# Shaping a minibinder for a tRNA adenosine deaminase

A histidine at the start of a helix marks this site, with polar loops to one side and a stretch of nonpolar helical surface to the other. It belongs to the target, tRNA(adenine(34)) deaminase from Acytosteliaceae.

Target sequence: MNNDNNEIYFSKDIKELVGTEYGDIEKHSKFMKLALNEAKKALDEGEVPVGCVIVHNDIVIAAGSNKTNIKKNATRHAEIEALDSIYLSENASKFGGDKLLSDCKLYVTVEPCIMCAAVLQLAKINIVYFGCYNDKFGGNGSILPVHSIDCFERGHPYNCVSGVMKDQAIHLLQKFYFQENKKAPVPNKRKRIDPDQMINNQDNSSIDQPIDK

Starting binder, a helical protein of 71 residues: MSELEKRIVKVLEKLGVNDEQLKFVLVAGMVAYPDFAEFLEDMDDEELEESIKEMVEDFQRFVRILKGENQ

Predicted starting complex, target first:
């Protein structure tokens, strides 16, 4: 069950892994759907729609959705929420000690950022499955391969598999930025940046001029 | 590094967070989602300092829980 045989900690698309246990698209999509439900919960709450589940022996033991706005704490990402739900519960002792989450899989809809990738090493997560990449802040390969290097002294590197239901994860992000643009509760700076509008909109000079290029 | 990121680094150092890896990790997490990052940008320096202090205390408490069995 443990991936101790992986001398190189990989980050690969699930399609590259078909034929291995890591590439069982049907199984991993079942768990990713649960993470997507958490992401939809975040969307309904006005959060960036990132959702996460943690699985031990094919049983979901924790779930989390992004809570940065609700908790007014920029570090309360879905992964942190899911980890808290273990370590603030009766399950803490079961997943304590030196092993922590070494027998657990994490499914998250968006590539963990650099911070969360470092925390997942500290929690000794066995493997991470994710949907879409986090191009600007991703720590499982996009910006830095934090999953494969030591970030905290007692961390344990881990493998990651990308592309699990990525189109659905992308769709939720797109829906959030479109919806947030229309209904922002505190829109004092023109609006939060709509990712689609950033690419298409060259006419926003009256508000957000291109500054200092 | 953006101006917000520079401001966050200065506050972290003022709070005694001087480990380079920890600073890097915290800054990355705090700015990862642009909607909340814009909220932080709108704070004056005193508001930002108090907000970051609370985040750091929360994050470090969580990290200590994960490390408690490995000390």
């Amino acid at each position: 069950m443990n991936n101790d045989n992986n001398e190189i900690y990989f980050s690969k698309d699930i399609k590259e892994l078909v034929g291995t246990e890591y590439g069982d698209i049907e199984k991993h999509s079942k768990f990713m759907k649960l993470a997507l439900n958490e992401a939809k919960k975040a969307l309904d709450e006005g959060e960036v729609p990132v959702g996460c589940v943690i699985v031990h022996n094919d049983i979901v033991i924790a779930a989390g959705s992004n809570k940065t706005n609700i908790k007014k704490n920029a570090t309360r990402h879905a992964e942190i929420e899911a980890l808290d739900s273990i370590y603030l519960s009766e399950n803490a002792s079961k997943f304590g000690g030196d092993k922590l989450l070494s027998d657990c899989k994490l499914y998250v809809t968006v590539e963990p950022c650099i911070m969360c990738a470092a925390v997942l090493q500290l929690a000794k997560i066995n493997i991470v499955y994710f949907g879409c990449y986090n191009d600007k802040f991703g720590g499982n390969g996009s910006i830095l391969p934090v999953h494969s290097i030591d970030c905290f002294e007692r961390g344990h590197p881990y493998n990651c598999v990308s592309g699990v239901m990525k189109d659905q994860a992308i769709h939720l992000l797109q829906k959030f930025y479109f919806q947030e643009n229309k209904k922002a509760p505190v829109p004092n700076k023109r609006k939060r940046i709509d990712p689609d509008q950033m690419i298409n909109n060259q006419d926003n000079s009256s508000i957000d001029q291109p500054i200092d290029k | 590094m953006s101006e917000l990121e520079k401001r966050i680094v200065k506050v972290l150092e003022k709070l005694g967070v001087n480990d380079e890896q920890l600073k890097f990790v915290l800054v990355a997490g705090m700015v990862a989602y642009p909607d909340f990052a814009e909220f932080l940008e709108d704070m004056d320096d005193e508001e930002l300092e108090e907000s970051i202090k609370e985040m750091v205390e929360d994050f470090q408490r969580f990290v200590r829980i994960l490390k408690g069995e490995n000390q």

Every structure here is computed, and every gain, loss or tie is an estimate rather than a measurement. Each round makes one or two swaps in the working design, the best binder so far, and is compared with it.

## L26Y

What happens when the binder's L26, a helix 2 residue that only grazes the target's T75, becomes tyrosine?

The swap is predicted to weaken binding greatly and is dropped. Y26 finds no lasting partner, and the binder's M30, A32 and P34 each lose a target contact. The leucine may support the binder's own fold and so position its neighbors.

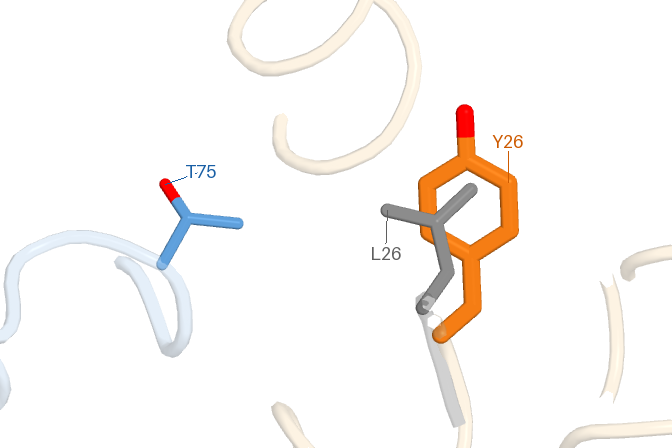
L26Y near the target's T75, with the old side chain gray, the new one orange and target residues blue, as in all the close-ups. The close-ups each come from a single predicted structure, whose polar contacts are dashed; the text counts only contacts that most of the models share.

## L26T and V63W

How does threonine fare at the same position, paired with tryptophan for the binder's V63, which rests against the target's L122 from helix 4?

The pair comes out far behind in the prediction. W63 keeps the target's L122 and adds F152, while T26 makes no regular contact. Losing the leucine may again be costly, though the bulky tryptophan could share the blame.

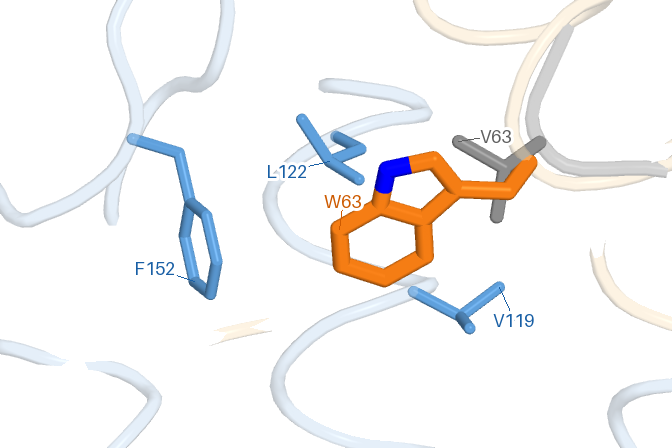
V63W with the target's V119, L122 and F152.

## M55K and Q71K

Can lysines replace the binder's M55, which lies on the target's N73 and A74, and Q71, at the free end of the chain?

Together they are predicted to destabilize the complex severely. K55 hydrogen-bonds to the target's K72 backbone but leaves A74, and the binder's D58 loses its hydrogen bond to the target's N73. With K71 still uninvolved, the likelier cause is a charge in place of methionine's nonpolar fit.

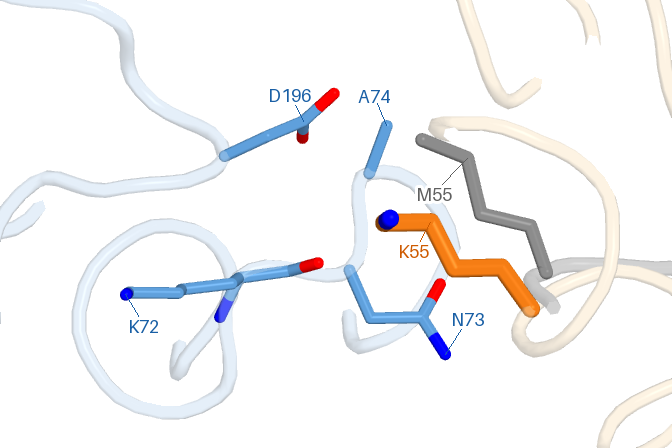
M55K with the target's K72, N73 and A74.

## Y33P and D42A

The binder's loop residue Y33 nestles among the target's V48, V50, N66 and H77, while D42 in helix 3 has no partner. What if they become proline and alanine?

Predicted binding is about the same, and neither swap is kept. P33 touches the target's T68 and H77. A compact, rigid ring may suit this loop well enough to offset the lost contacts.

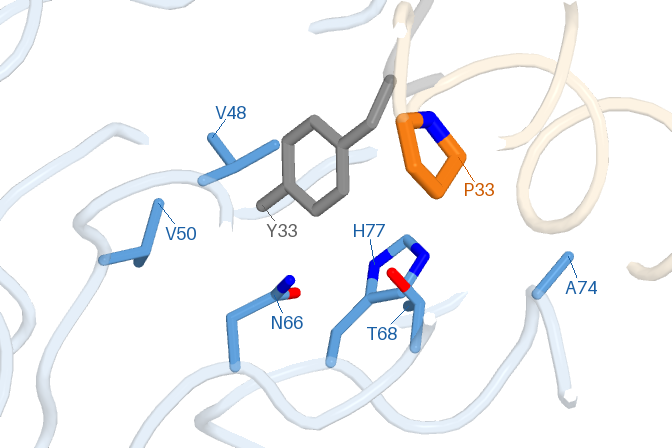
Y33P with the target's V48, V50, N66, T68 and H77.

## F62L

What does leucine do in place of the binder's F62, which spans the target's I80, L83, D84 and V119 from helix 4?

The prediction hardly moves, so the phenylalanine stays. L62 still reaches the target's I80 and L83, suggesting that the full aromatic ring is dispensable.

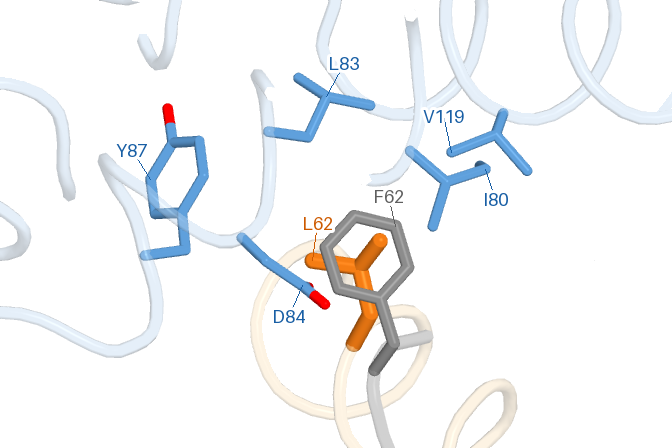
F62L with the target's I80, L83, D84 and V119.

## F36Y and L66D

The binder's F36 sits against the target's T68, N69 and K72 through A74, and its L66 against the target's Y87, L122 and A123. How do tyrosine and aspartate compare?

They are predicted to weaken binding sharply, and the binder can no longer be placed reliably. Burying aspartate in a nonpolar patch is probably costly, but the added hydroxyl at 36 may also crowd its surroundings.

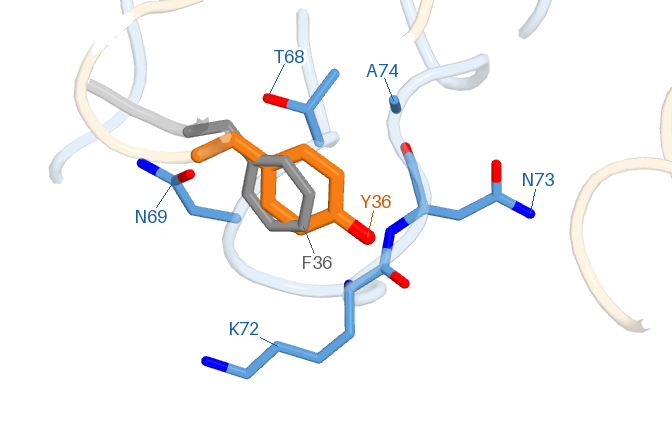
F36Y with the target's T68, N69, K72, N73 and A74.

## G29Y and D42R

The binder's G29, in helix 2, hydrogen-bonds through its backbone to the target's H77. What follows if it becomes tyrosine while the binder's unengaged D42 becomes arginine?

This variant falls far behind in the prediction, with no trustworthy docked arrangement. Glycine lets the helix approach very closely, and a ring probably has no room there, although the arginine's effect is not separated out.

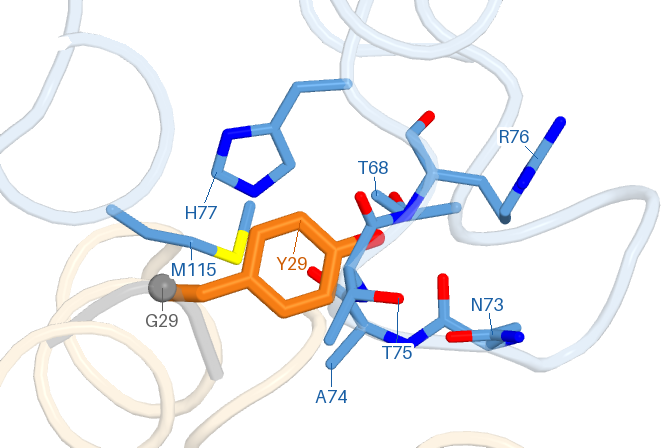
G29Y, laid onto the earlier design's pose, with the target's A74, T75, R76, H77 and M115.

## Y33D

How does aspartate behave in place of the binder's Y33, among the target's V48, V50, N66 and H77?

It is predicted to destabilize the complex greatly. D33 hydrogen-bonds to the target's N66 and T68 but lies near its negatively charged E47. Since the proline variant holds level, repulsion and charge burial are better explanations than the loss of tyrosine alone.

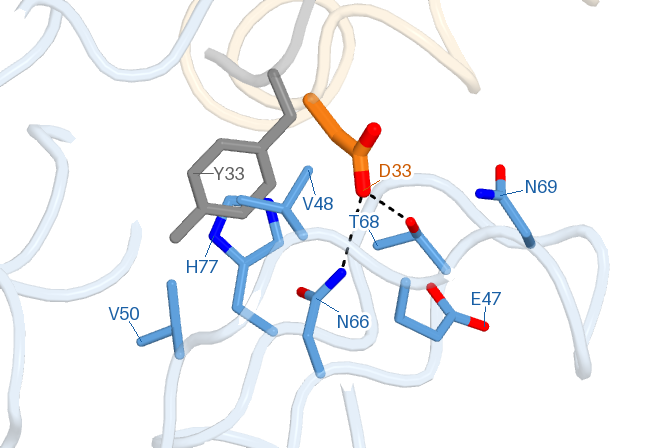
Y33D with the target's E47, V48, V50, N66, T68 and H77.

## Y33D and F62D

What if that swap comes with a second aspartate, replacing the binder's F62 on the target's I80, L83, D84 and V119?

The pair comes out behind the working design in the prediction, though less badly than Y33D alone. D33 remains near the target's E47. D62 forms a salt bridge with the target's R76, which may soften the loss despite the like charge of nearby D84.

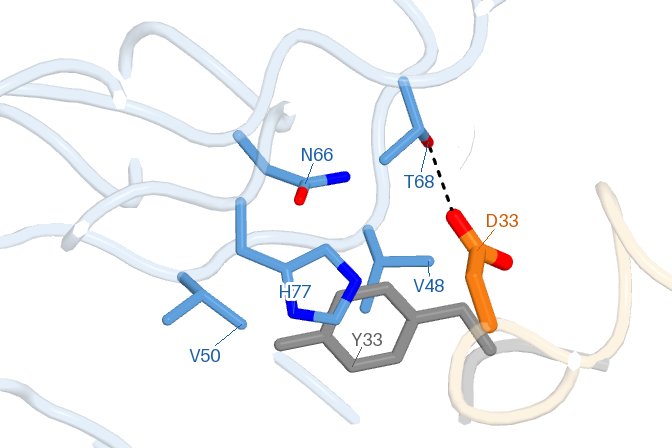
Y33D with the target's V48, V50, N66, T68 and H77.

## Q21E and L22I

In the binder's helix 2, Q21 brushes the target's D150, C151 and F152, and L22 leans on that same F152. What do glutamate and isoleucine change?

They are predicted to weaken binding. Both new residues only skim the target's F152. Isoleucine's branching may spoil the fit, or glutamate may be unwelcome near the target's D150.

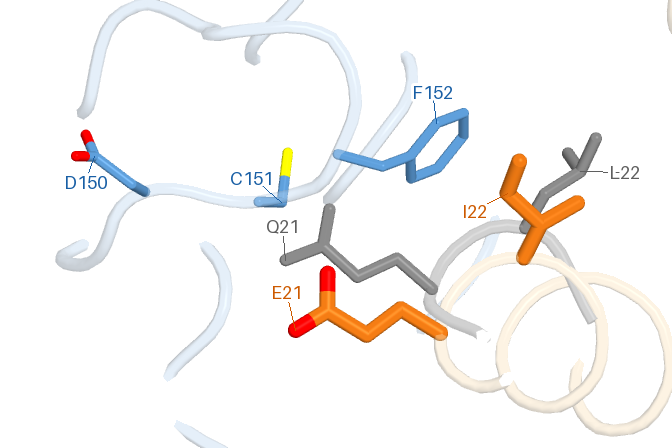
Q21E and L22I with the target's D150, C151 and F152.

## E5S and G29F

What comes of serine for the binder's E5, in faint contact with the target's F137, together with phenylalanine for G29, beside the target's H77?

The prediction puts this pair far behind and leaves the binder's position uncertain. Both variants with a ring at 29 behave this way, with different companion swaps, which points to crowding there.

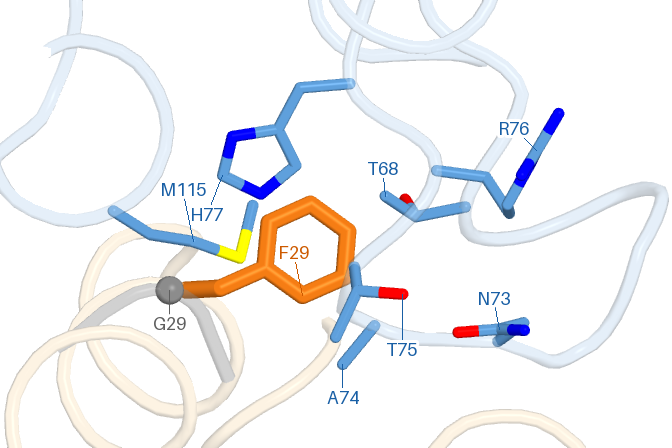
G29F, laid onto the earlier design's pose, with the target's A74, T75, R76, H77 and M115.

## E38D

Does it matter if the binder's E38, in helix 3 and without a regular target partner, shortens to aspartate?

Predicted binding is essentially unchanged, and the swap is not adopted. D38 keeps the charge and stays unengaged, so there is probably little to gain or lose.

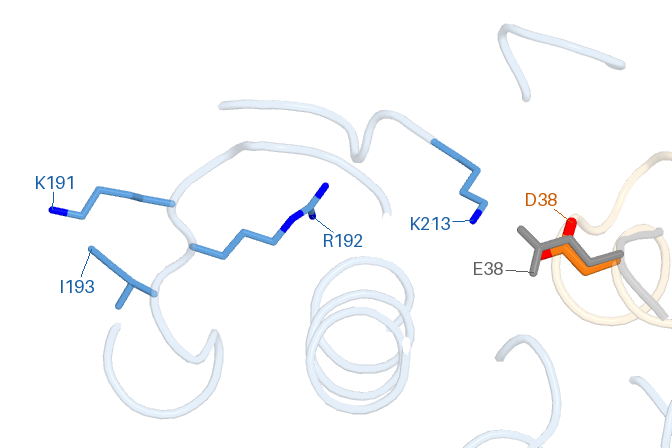
E38D with the target's K191, R192, I193 and K213.

## F59L

What about leucine for the binder's F59, which presses on the target's M115 and V119 from helix 4?

A large weakening of binding is predicted. L59 loses the target's V119 and scarcely reaches M115. Unlike the ring at 62, this one seems to fill a space that leucine cannot.

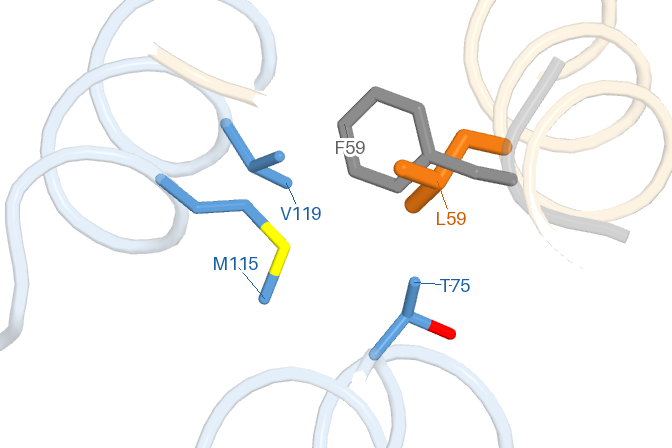
F59L with the target's T75, M115 and V119.

## E38Y

How does a larger, uncharged tyrosine do in place of the binder's unpartnered E38?

It ties in the prediction, and the working design stays as it is. Y38 also makes no lasting contact, suggesting a tolerant position.

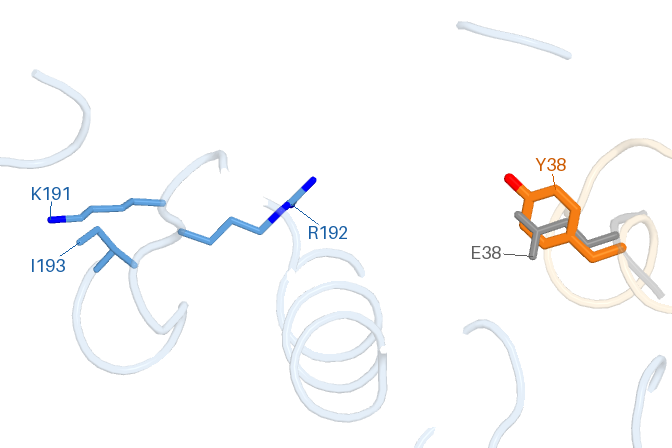
E38Y with the target's K191, R192 and I193.

## A28Q

The binder's A28 touches the target's I114 from helix 2. What happens when it grows into glutamine?

The swap is predicted to strengthen binding and enters the working design. Q28 still meets the target's I114, while the binder's Y33 and F59 gain the target's T68 and T75, respectively. The longer side chain may seat the binder better, but the contacts give no clear explanation.

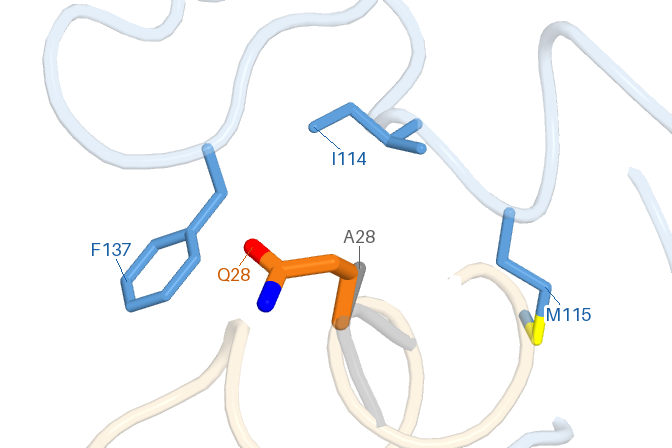
A28Q with the target's I114, M115 and F137.

## K67F and E69L

Near the binder's C-terminus, K67 now lightly touches the target's L122, E153 and R154, and E69 has no partner. How do phenylalanine and leucine fare?

They come out behind in the prediction and are discarded. F67 settles against the target's L122 and R154, with a backbone hydrogen bond to the latter, while L69 stays unengaged. These contacts do not explain the loss; an exposed leucine replacing a charge may contribute.

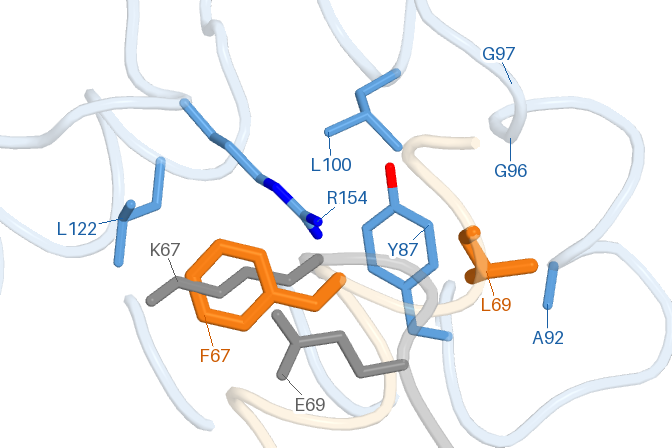
K67F and E69L with the target's Y87, L100, L122 and R154.

## F24E

What is the effect of glutamate in place of the binder's F24, which covers the target's I114 and L144 from helix 2?

It is predicted to destabilize the complex and is set aside. E24 holds neither residue, presumably because a carboxylate prefers water to this oily surface.

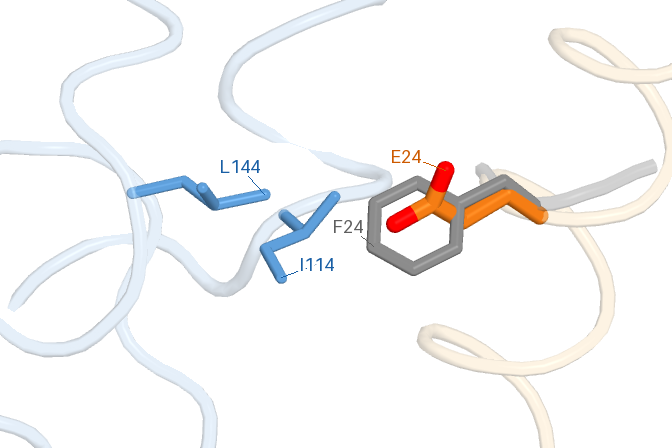
F24E with the target's I114 and L144.

## I65R and K67L

In the binder's helix 4, I65 lies against the target's Y87, and K67 brushes the target's L122, E153 and R154. What do arginine and leucine bring?

The pair comes out ahead in the prediction, and both swaps are kept. R65 forms a salt bridge with the target's D84 and lies along L88, though it also nears the positive R76. L67 rests on the target's L122 and R154. Charge pairing and closer nonpolar contact could both help, and neither swap is tested alone.

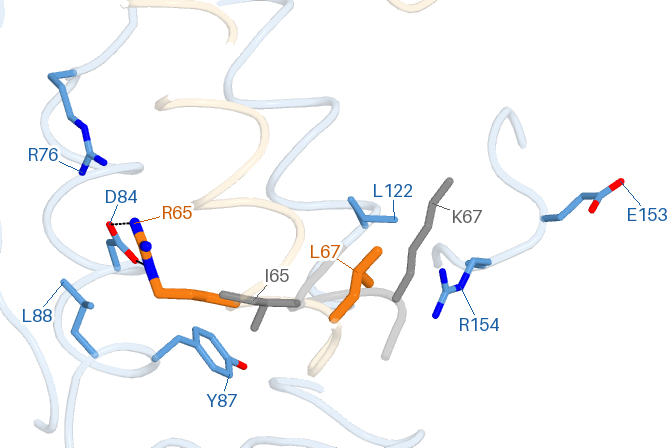
I65R and K67L with the target's R76, D84, Y87, L88, L122 and R154.

## The resulting design

The best design carries A28Q, I65R and K67L. It is predicted to bind far more strongly than the starting binder, and its modelled interface is confident.

Its sequence: MSELEKRIVKVLEKLGVNDEQLKFVLVQGMVAYPDFAEFLEDMDDEELEESIKEMVEDFQRFVRRLLGENQ

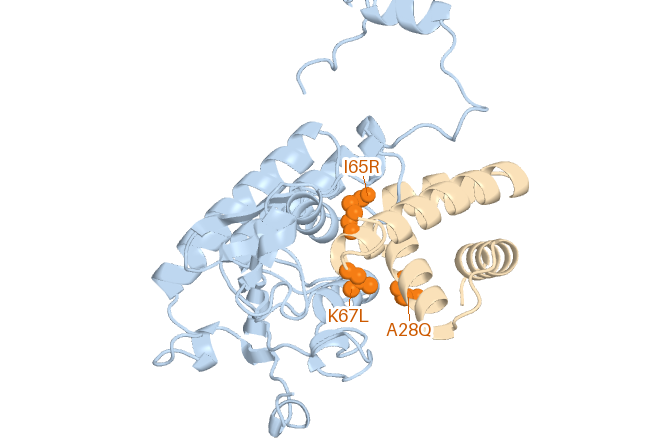
The whole complex, with the target pale blue, the binder pale orange and the side chains that differ from the start as orange spheres.

## What does this target want from a binder?

The predictions favor aromatic cover for the target's nonpolar surface, with the binder's F24 on I114 and L144 and its F59 on M115 and V119. They favor glycine at binder position 29 beside the target's H77, glutamine at 28 and leucine at 26. The binder's L22, F36, M55 and L66 look worth keeping, although each is changed only in a pair. Arginine at 65, facing the target's D84, is favored together with leucine at 67, against the target's L122.

Binder position 38 is tolerant, 62 accepts leucine, and 33 accepts proline, at least alongside D42A. The predictions argue against rings at 29, a smaller leucine at 59, and acidic side chains at 24 and 33, and probably against charges at 55 and 66.